A lysine at the start of a short strand, with helices close by, is the landmark of this site on 50S ribosomal protein L17 from the Parcubacteria group.

Target: MRKRKSGRKFGREKDQRNALMTHLAGALIANGKIRTTEAKARELRPYVERLITKARKGNLATRRDLGRSLTPRQVKVLVDDIAPKFTSRPGGYTRIIKLPSRKSDGAKQAIIELL

Starting nanobody: QVQLVETGGGLVQPGGSLRLSCTASGFTFYFYEMNWVRQAPGKGLEWLSGIKRGSGSPYYADSVKGRFTISRDNAKNTLYLQMNSLQPDDTAVYFCAKLDTIYDEETNGPYYIYYWGQGTQVTVSS

Modelled complex:
Amino acid sequence: MRKRKSGRKFGREKDQRNALMTHLAGALIANGKIRTTEAKARELRPYVERLITKARKGNLATRRDLGRSLTPRQVKVLVDDIAPKFTSRPGGYTRIIKLPSRKSDGAKQAIIELL
Amino acid sequence: QVQLVETGGGLVQPGGSLRLSCTASGFTFYFYEMNWVRQAPGKGLEWLSGIKRGSGSPYYADSVKGRFTISRDNAKNTLYLQMNSLQPDDTAVYFCAKLDTIYDEETNGPYYIYYWGQGTQVTVSS
Repeated sequence: MRKRKSGRKFGREKDQRNALMTHLAGALIANGKIRTTEAKARELRPYVERLITKARKGNLATRRDLGRSLTPRQVKVLVDDIAPKFTSRPGGYTRIIKLPSRKSDGAKQAIIELL
Repeated sequence: QVQLVETGGGLVQPGGSLRLSCTASGFTFYFYEMNWVRQAPGKGLEWLSGIKRGSGSPYYADSVKGRFTISRDNAKNTLYLQMNSLQPDDTAVYFCAKLDTIYDEETNGPYYIYYWGQGTQVTVSS
């Protein structure tokens, strides 16, 4: 018998994960730097770097695609202000800086920032 | 290491004009809000003007609005302050400041750090 439950659970978890990544990416775009857990920062990095790579193209189709995840203001900042700074780079748009664990729950903290 | 170097200060007569420059290094200038502050002799720091990151909008303290103009040249990593109609009470050390805004997920809000240059002296006197 097929393992039917795995696919549905993964899809829902992916949607929730994408919503979180979208929120954090929006904050990074707006502020240039965010403080979060190390796990979230490590997960965010490939997500936001894909957004930047997409934004480097800068055409109308790209803006529409980004708009599915980001607000119009966030798309404008990403495409017009952020992405042009990374013109010839194949990647490496962000840096993660590890911080001491959070006292309340021991969670490993990090800063992720645009280069 | 964040480095901010102010230049362009000097002695000017009342009513005169002066343009300050601040050359930035050690960070991606484009991504950060920049500010000008001053400290008159024996006084505390006074915030004058800020300019948001990127191609961002300038904003001013009431005390300098209409006389001072902040601008940035992102290609040269340089912040400017054009000061017109200078008066003796504008005499101060002028500092360039980088505002480092960090979104803190735990508090769902901003966390601010300022970095300062060494300053440049402006003296308005006859």

Structures and mutation effects alike are computed, not measured. Numbering runs sequentially along each chain, not by an antibody scheme. Each step mutates the binding loops (CDRs) of the reference, the best binder so far. The first reference is the starting nanobody, which cannot be placed reliably on the target, so its contacts are unknown.

Problem 1. Would the binder bind better or worse after Asp100→Trp in CDR3?

Solution. Worse, by prediction. No reliable pose emerges, but losing an acid may be costly against so basic a target.

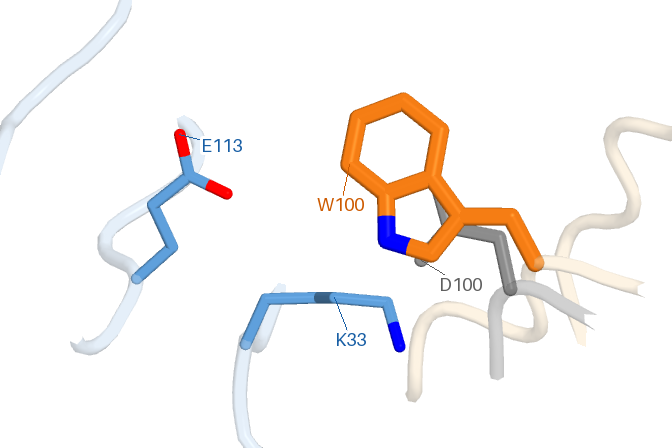
Asp100→Trp, with the old side chain gray, the new one orange, and target Lys33 and Glu113 blue. Throughout, dashed lines are the polar contacts of just the one model drawn; the discussion ignores those that don't recur across predictions.

Problem 2. Evaluate the effect on affinity of Tyr32→His in CDR1 with Glu105→Asp and Glu106→Gly in CDR3.

Solution. Predicted affinity decreases. A ring shrinks, one acid shortens and another disappears, but no dependable contacts show which matters.

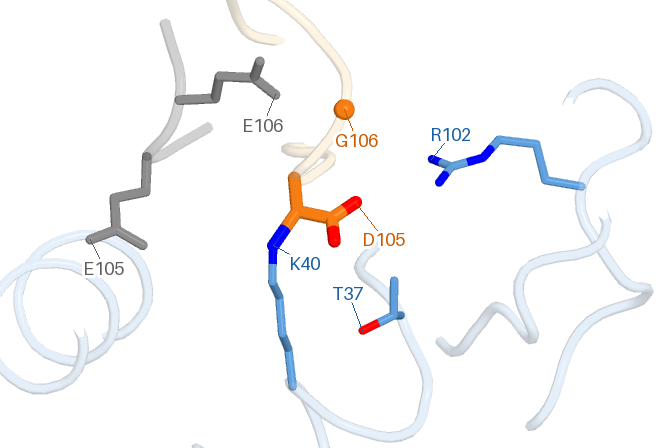
Glu105→Asp and Glu106→Gly near target Thr37, Lys40 and Arg102, with the old binder laid onto the new pose.

Problem 3. Would Arg53→Asn in CDR2, with Ile102→Glu and Asp104→Tyr in CDR3, compromise the binder's hold?

Solution. Yes, the hold is expected to loosen. Placement stays uncertain, though replacing a hydrophobic side chain with a charged one is a possible cause.

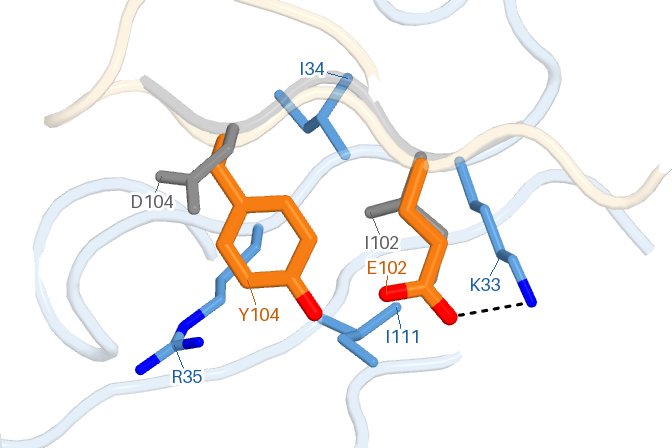
Ile102→Glu and Asp104→Tyr with target Lys33, Ile34, Arg35 and Ile111.

Problem 4. How does a variant with Lys52→Arg and Pro58→Thr in CDR2, plus Glu105→Asp and Ile113→Lys in CDR3, compare with the reference?

Solution. It matches the reference closely in predicted affinity, still lacks a trustworthy pose, and is not kept. The mutations may be neutral or may cancel out.

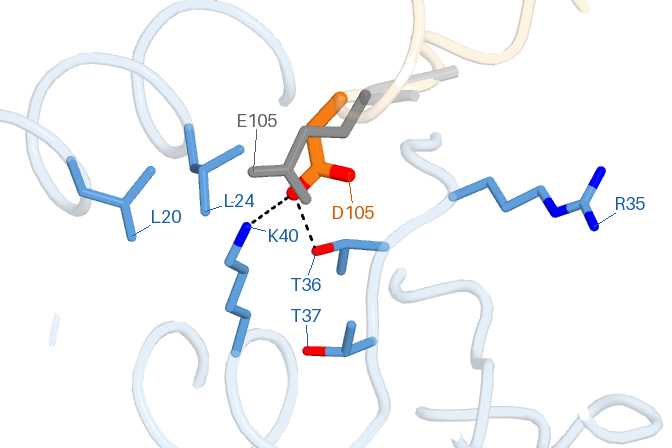
Glu105→Asp with target residues including Arg35, Thr36 and Lys40.

Problem 5. Would binding be better or worse after Thr28→Met in CDR1, Arg53→Trp in CDR2 and Asp104→Trp in CDR3?

Solution. Worse, the prediction suggests. Trading polar side chains for larger, greasier ones yields no clear interface, and the cause remains open.

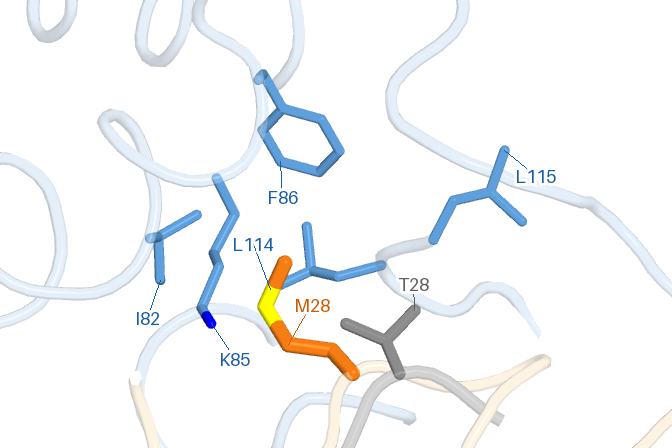
Thr28→Met with target Ile82, Lys85, Phe86, Leu114 and Leu115.

Problem 6. Evaluate the effect of Arg53→Tyr in CDR2 with Ile102→Asp and Glu105→Gln in CDR3.

Solution. Computed affinity falls, and the pose remains unsettled. As in step 3, the binder loses Arg53 and gains an acid at 102, so either could be responsible.

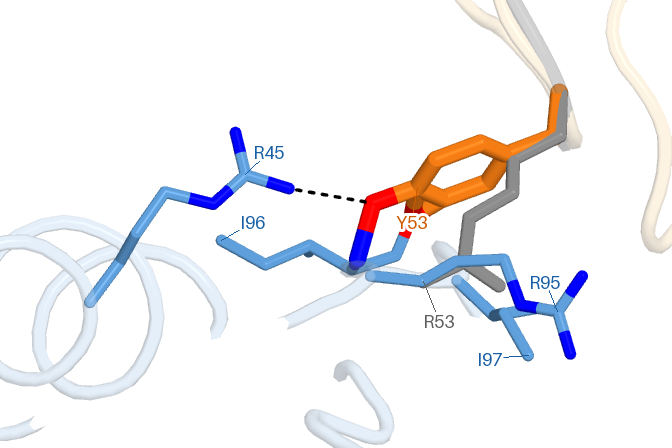
Arg53→Tyr near target Arg45, Arg95, Ile96 and Ile97, with the old binder superposed on the new pose.

Problem 7. Would Arg53→Tyr compromise the hold when paired instead with Glu106→Trp and Asn108→Gln in CDR3?

Solution. Yes, a weaker hold is predicted, with no reliable contacts to explain it. Every variant lacking binder Arg53 has fared worse, though none changes it alone.

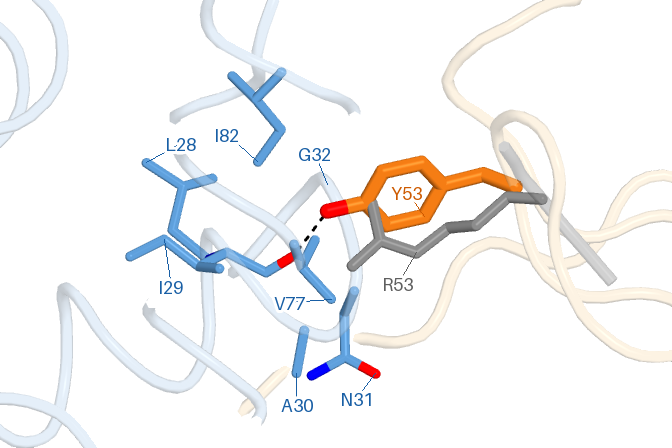
Arg53→Tyr with target residues including Ile29, Ala30, Asn31 and Gly32.

Problem 8. How does a variant with Phe31→Arg and Tyr32→Trp in CDR1, plus Thr101→Asn and Asp104→Glu in CDR3, compare with the reference?

Solution. Its predicted affinity falls short. Its placement is doubtful, but adding charge and bulk to the aromatic stretch of CDR1 may spoil a packing surface.

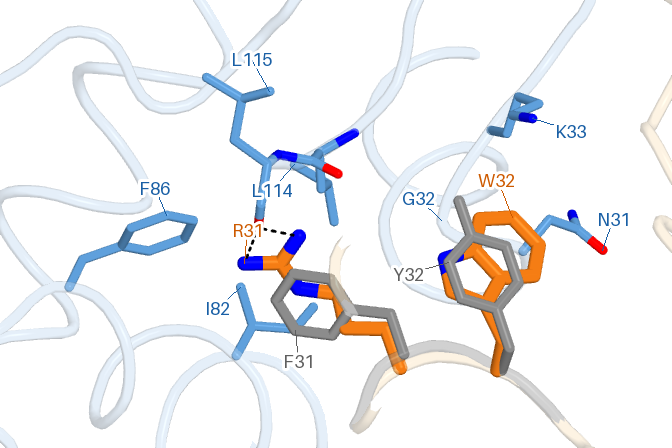
Phe31→Arg and Tyr32→Trp with target residues including Gly32, Ile82, Phe86 and Leu114.

Problem 9. Would the binder bind better or worse after Tyr103→Ser in CDR3?

Solution. Worse, as modelled. No firm pose is available, but this lone mutation suggests that the ring supplies packing or reach that serine cannot.

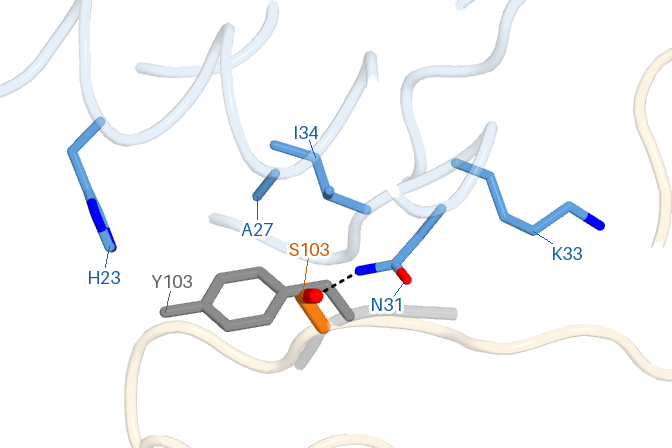
Tyr103→Ser with target His23, Ala27, Asn31, Lys33 and Ile34.

Problem 10. Evaluate the effect of Glu33→Gln in CDR1 with Glu105→Asp, Glu106→Gly and Ile113→Arg in CDR3.

Solution. Predicted affinity decreases, leaving the starting nanobody as the reference. Contacts are again uncertain, but removing two acids and adding an arginine may suit a basic target poorly.

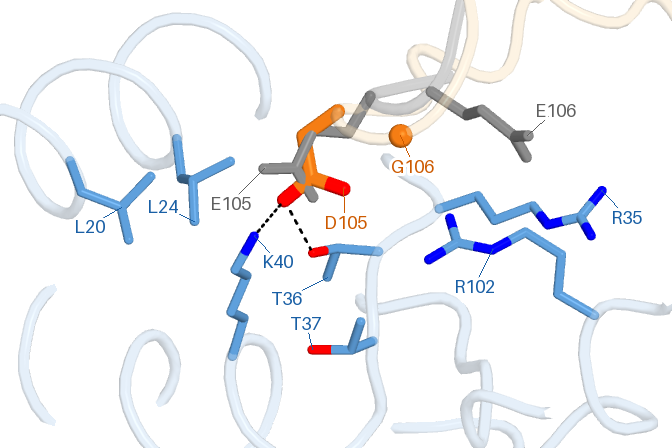
Glu105→Asp and Glu106→Gly with target residues including Thr36, Lys40 and Arg102.

Problem 11. Would Glu105→Asp on its own compromise the hold?

Solution. Unlikely; the hold is predicted to tighten, and this variant becomes the reference. A credible pose now appears. Binder Asp105 forms a salt bridge with target Lys40, hydrogen-bonds to and rests against Thr36, and makes a backbone-to-backbone hydrogen bond with Arg35.

The charge is unchanged, so the benefit probably comes from a shorter, less flexible side chain holding the acid near the target strand. Steps 2, 4 and 10 contain the same mutation, which suggests that its companions there mask the gain.

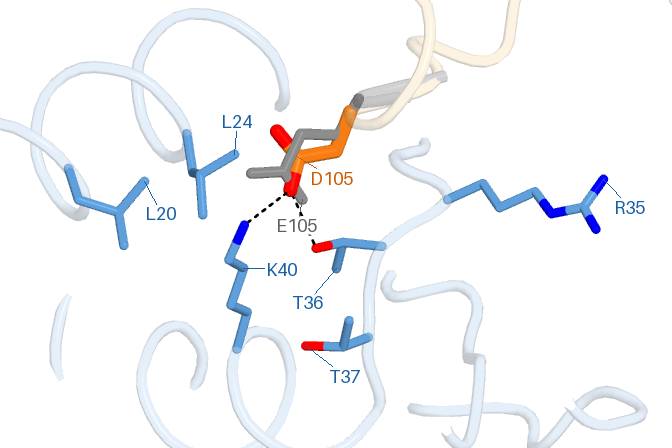
Glu105→Asp with target Leu20, Leu24, Arg35, Thr36, Thr37 and Lys40.

Problem 12. Gly54→Leu in CDR2, with Gly109→Lys and Tyr112→Arg in CDR3, replaces residues that make no consistent target contact. How does this variant compare with the reference?

Solution. It far outperforms the reference in predicted affinity, and all three mutations are carried forward. Binder Leu54 lies against target Asp81, while Lys109 and Arg112 find no lasting partner on the target. Elsewhere, binder Arg53 now packs against target Asn31, and binder Asp105 against target Leu24.

Leucine may add surface that glycine lacks, and replacing glycines may stiffen both loops. The credit cannot be assigned to any one mutation.

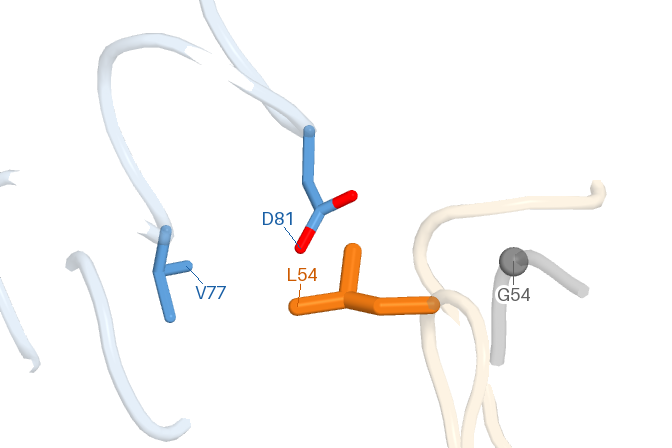
Gly54→Leu with target Val77 and Asp81.

Problem 13. Would binding be better or worse after Pro58→Thr in CDR2 with Glu106→Ser and Ile113→Arg in CDR3? Binder Glu106 forms a salt bridge with target Arg102, while the other two have no steady contact.

Solution. Far worse, by prediction, so the reference stands. Ser106 only grazes target Arg102, and Thr58 and Arg113 do not engage the target. The lost salt bridge is the visible change, but removing a proline could also loosen CDR2.

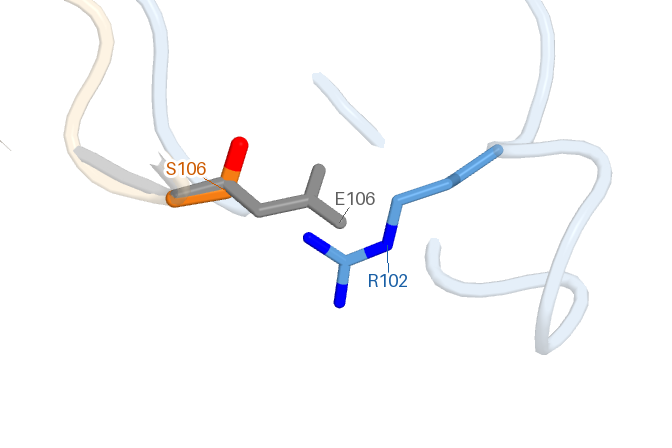
Glu106→Ser with target Arg102.

Problem 14. Evaluate the effect of Asp100→Gln, Ile102→Gly and Asp105→Glu in CDR3. Binder Asp100 packs and forms a salt bridge with target Lys33, and Ile102 lies along target Lys33, Ile34 and Arg35. Binder Asp105 engages target Leu24, Arg35, Thr36 and Lys40.

Solution. Predicted affinity decreases sharply, and the variant is set aside. Gln100 still touches target Lys33 but loses the salt bridge, and Gly102 merely brushes target Asn31 and Lys33. Glu105 keeps the aspartate's contacts and also packs against target Lys40.

CDR1 shifts too. Binder Tyr30 loses its hydrogen bond to target Asp81, and Phe31 leaves target Lys85 and Phe86 while gaining Asn31 and Gly32. Binder Thr101 picks up a hydrogen bond to the target Asn31 backbone. Losing charge pairing and packing along the strand plausibly unsettles the wider interface, though the individual effects are not separated.

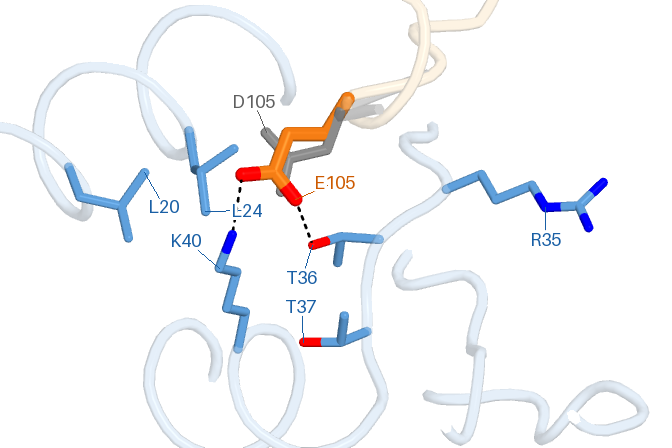
Asp105→Glu with target residues including Leu24, Arg35, Thr36 and Lys40.

Problem 15. Would Phe29→Val in CDR1, with Glu106→Ser, Asn108→Gly and Ile113→Arg in CDR3, compromise the hold? Binder Glu106 pairs with target Arg102, Asn108 skims target His23, and the other two make no regular contact.

Solution. Unlikely; the hold is expected to tighten, and the mutations are kept. Ser106 retains only a glancing contact with target Arg102, and the other new residues have no stable ones. However, the binder Gly26 backbone gains a hydrogen bond to target Arg95, and binder Tyr32 settles against target Gly32 and hydrogen-bonds to its backbone.

The smaller Val29 may let CDR1 sit differently, but the mutated residues' own contacts do not explain the gain. Glu106→Ser and Ile113→Arg also occur in step 13, so either Pro58→Thr drives that loss or the other mutations compensate here.

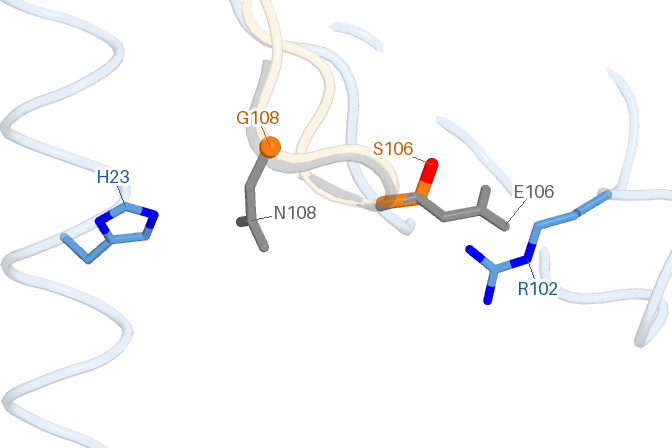
Glu106→Ser and Asn108→Gly with target His23 and Arg102.

The best design is that of step 15, with a confidently modelled interface and far better predicted binding than the start. It carries Phe29→Val, Gly54→Leu, Glu105→Asp, Glu106→Ser, Asn108→Gly, Gly109→Lys, Tyr112→Arg and Ile113→Arg.

Final nanobody: QVQLVETGGGLVQPGGSLRLSCTASGFTVYFYEMNWVRQAPGKGLEWLSGIKRLSGSPYYADSVKGRFTISRDNAKNTLYLQMNSLQPDDTAVYFCAKLDTIYDDSTGKPYRRYYWGQGTQVTVSS

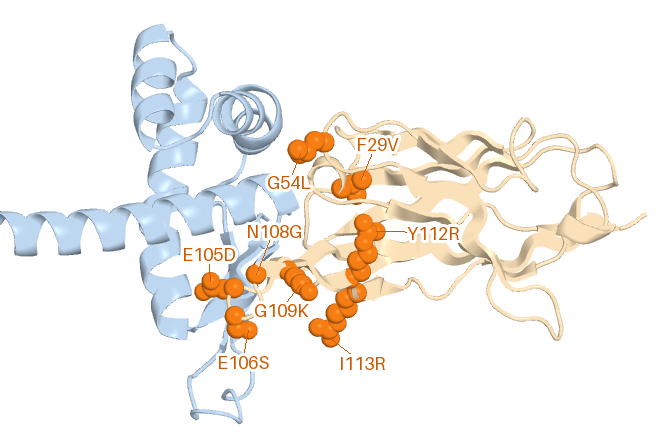
The final complex, with the target pale blue, the binder pale orange, and side chains that differ from the start as orange spheres.

The predictions favor a CDR3 that runs along the target strand from Lys33 to Thr36 and offers acids to the nearby lysines. Binder Asp100 meets target Lys33, and Asp105, preferred over glutamate, meets target Lys40. Between them, position 102 suits a hydrophobic side chain. Position 103 suits tyrosine, which packs against target Ala27 and Ile34, hydrogen-bonds to His23, and pairs its backbone with Lys33 and Arg35.

In CDR1, the favored design uses aromatics. Phe31 sits among target Ile82, Lys85, Phe86, Leu114 and Leu115, Tyr30 hydrogen-bonds to target Asp81, and Tyr32 to the target backbone at Gly32 and Leu114. In CDR2, Arg53 hydrogen-bonds to the target backbone at Ile29 and Ala30, while Leu54 rests against target Asp81.

The predictions disfavor tryptophan at binder position 100 and serine at 103. On the weaker evidence of combined mutations, they also discourage an acid or glycine at 102 and the replacement of binder Phe31, Tyr32, Arg53 or Pro58. The salt bridge to target Arg102 appears dispensable.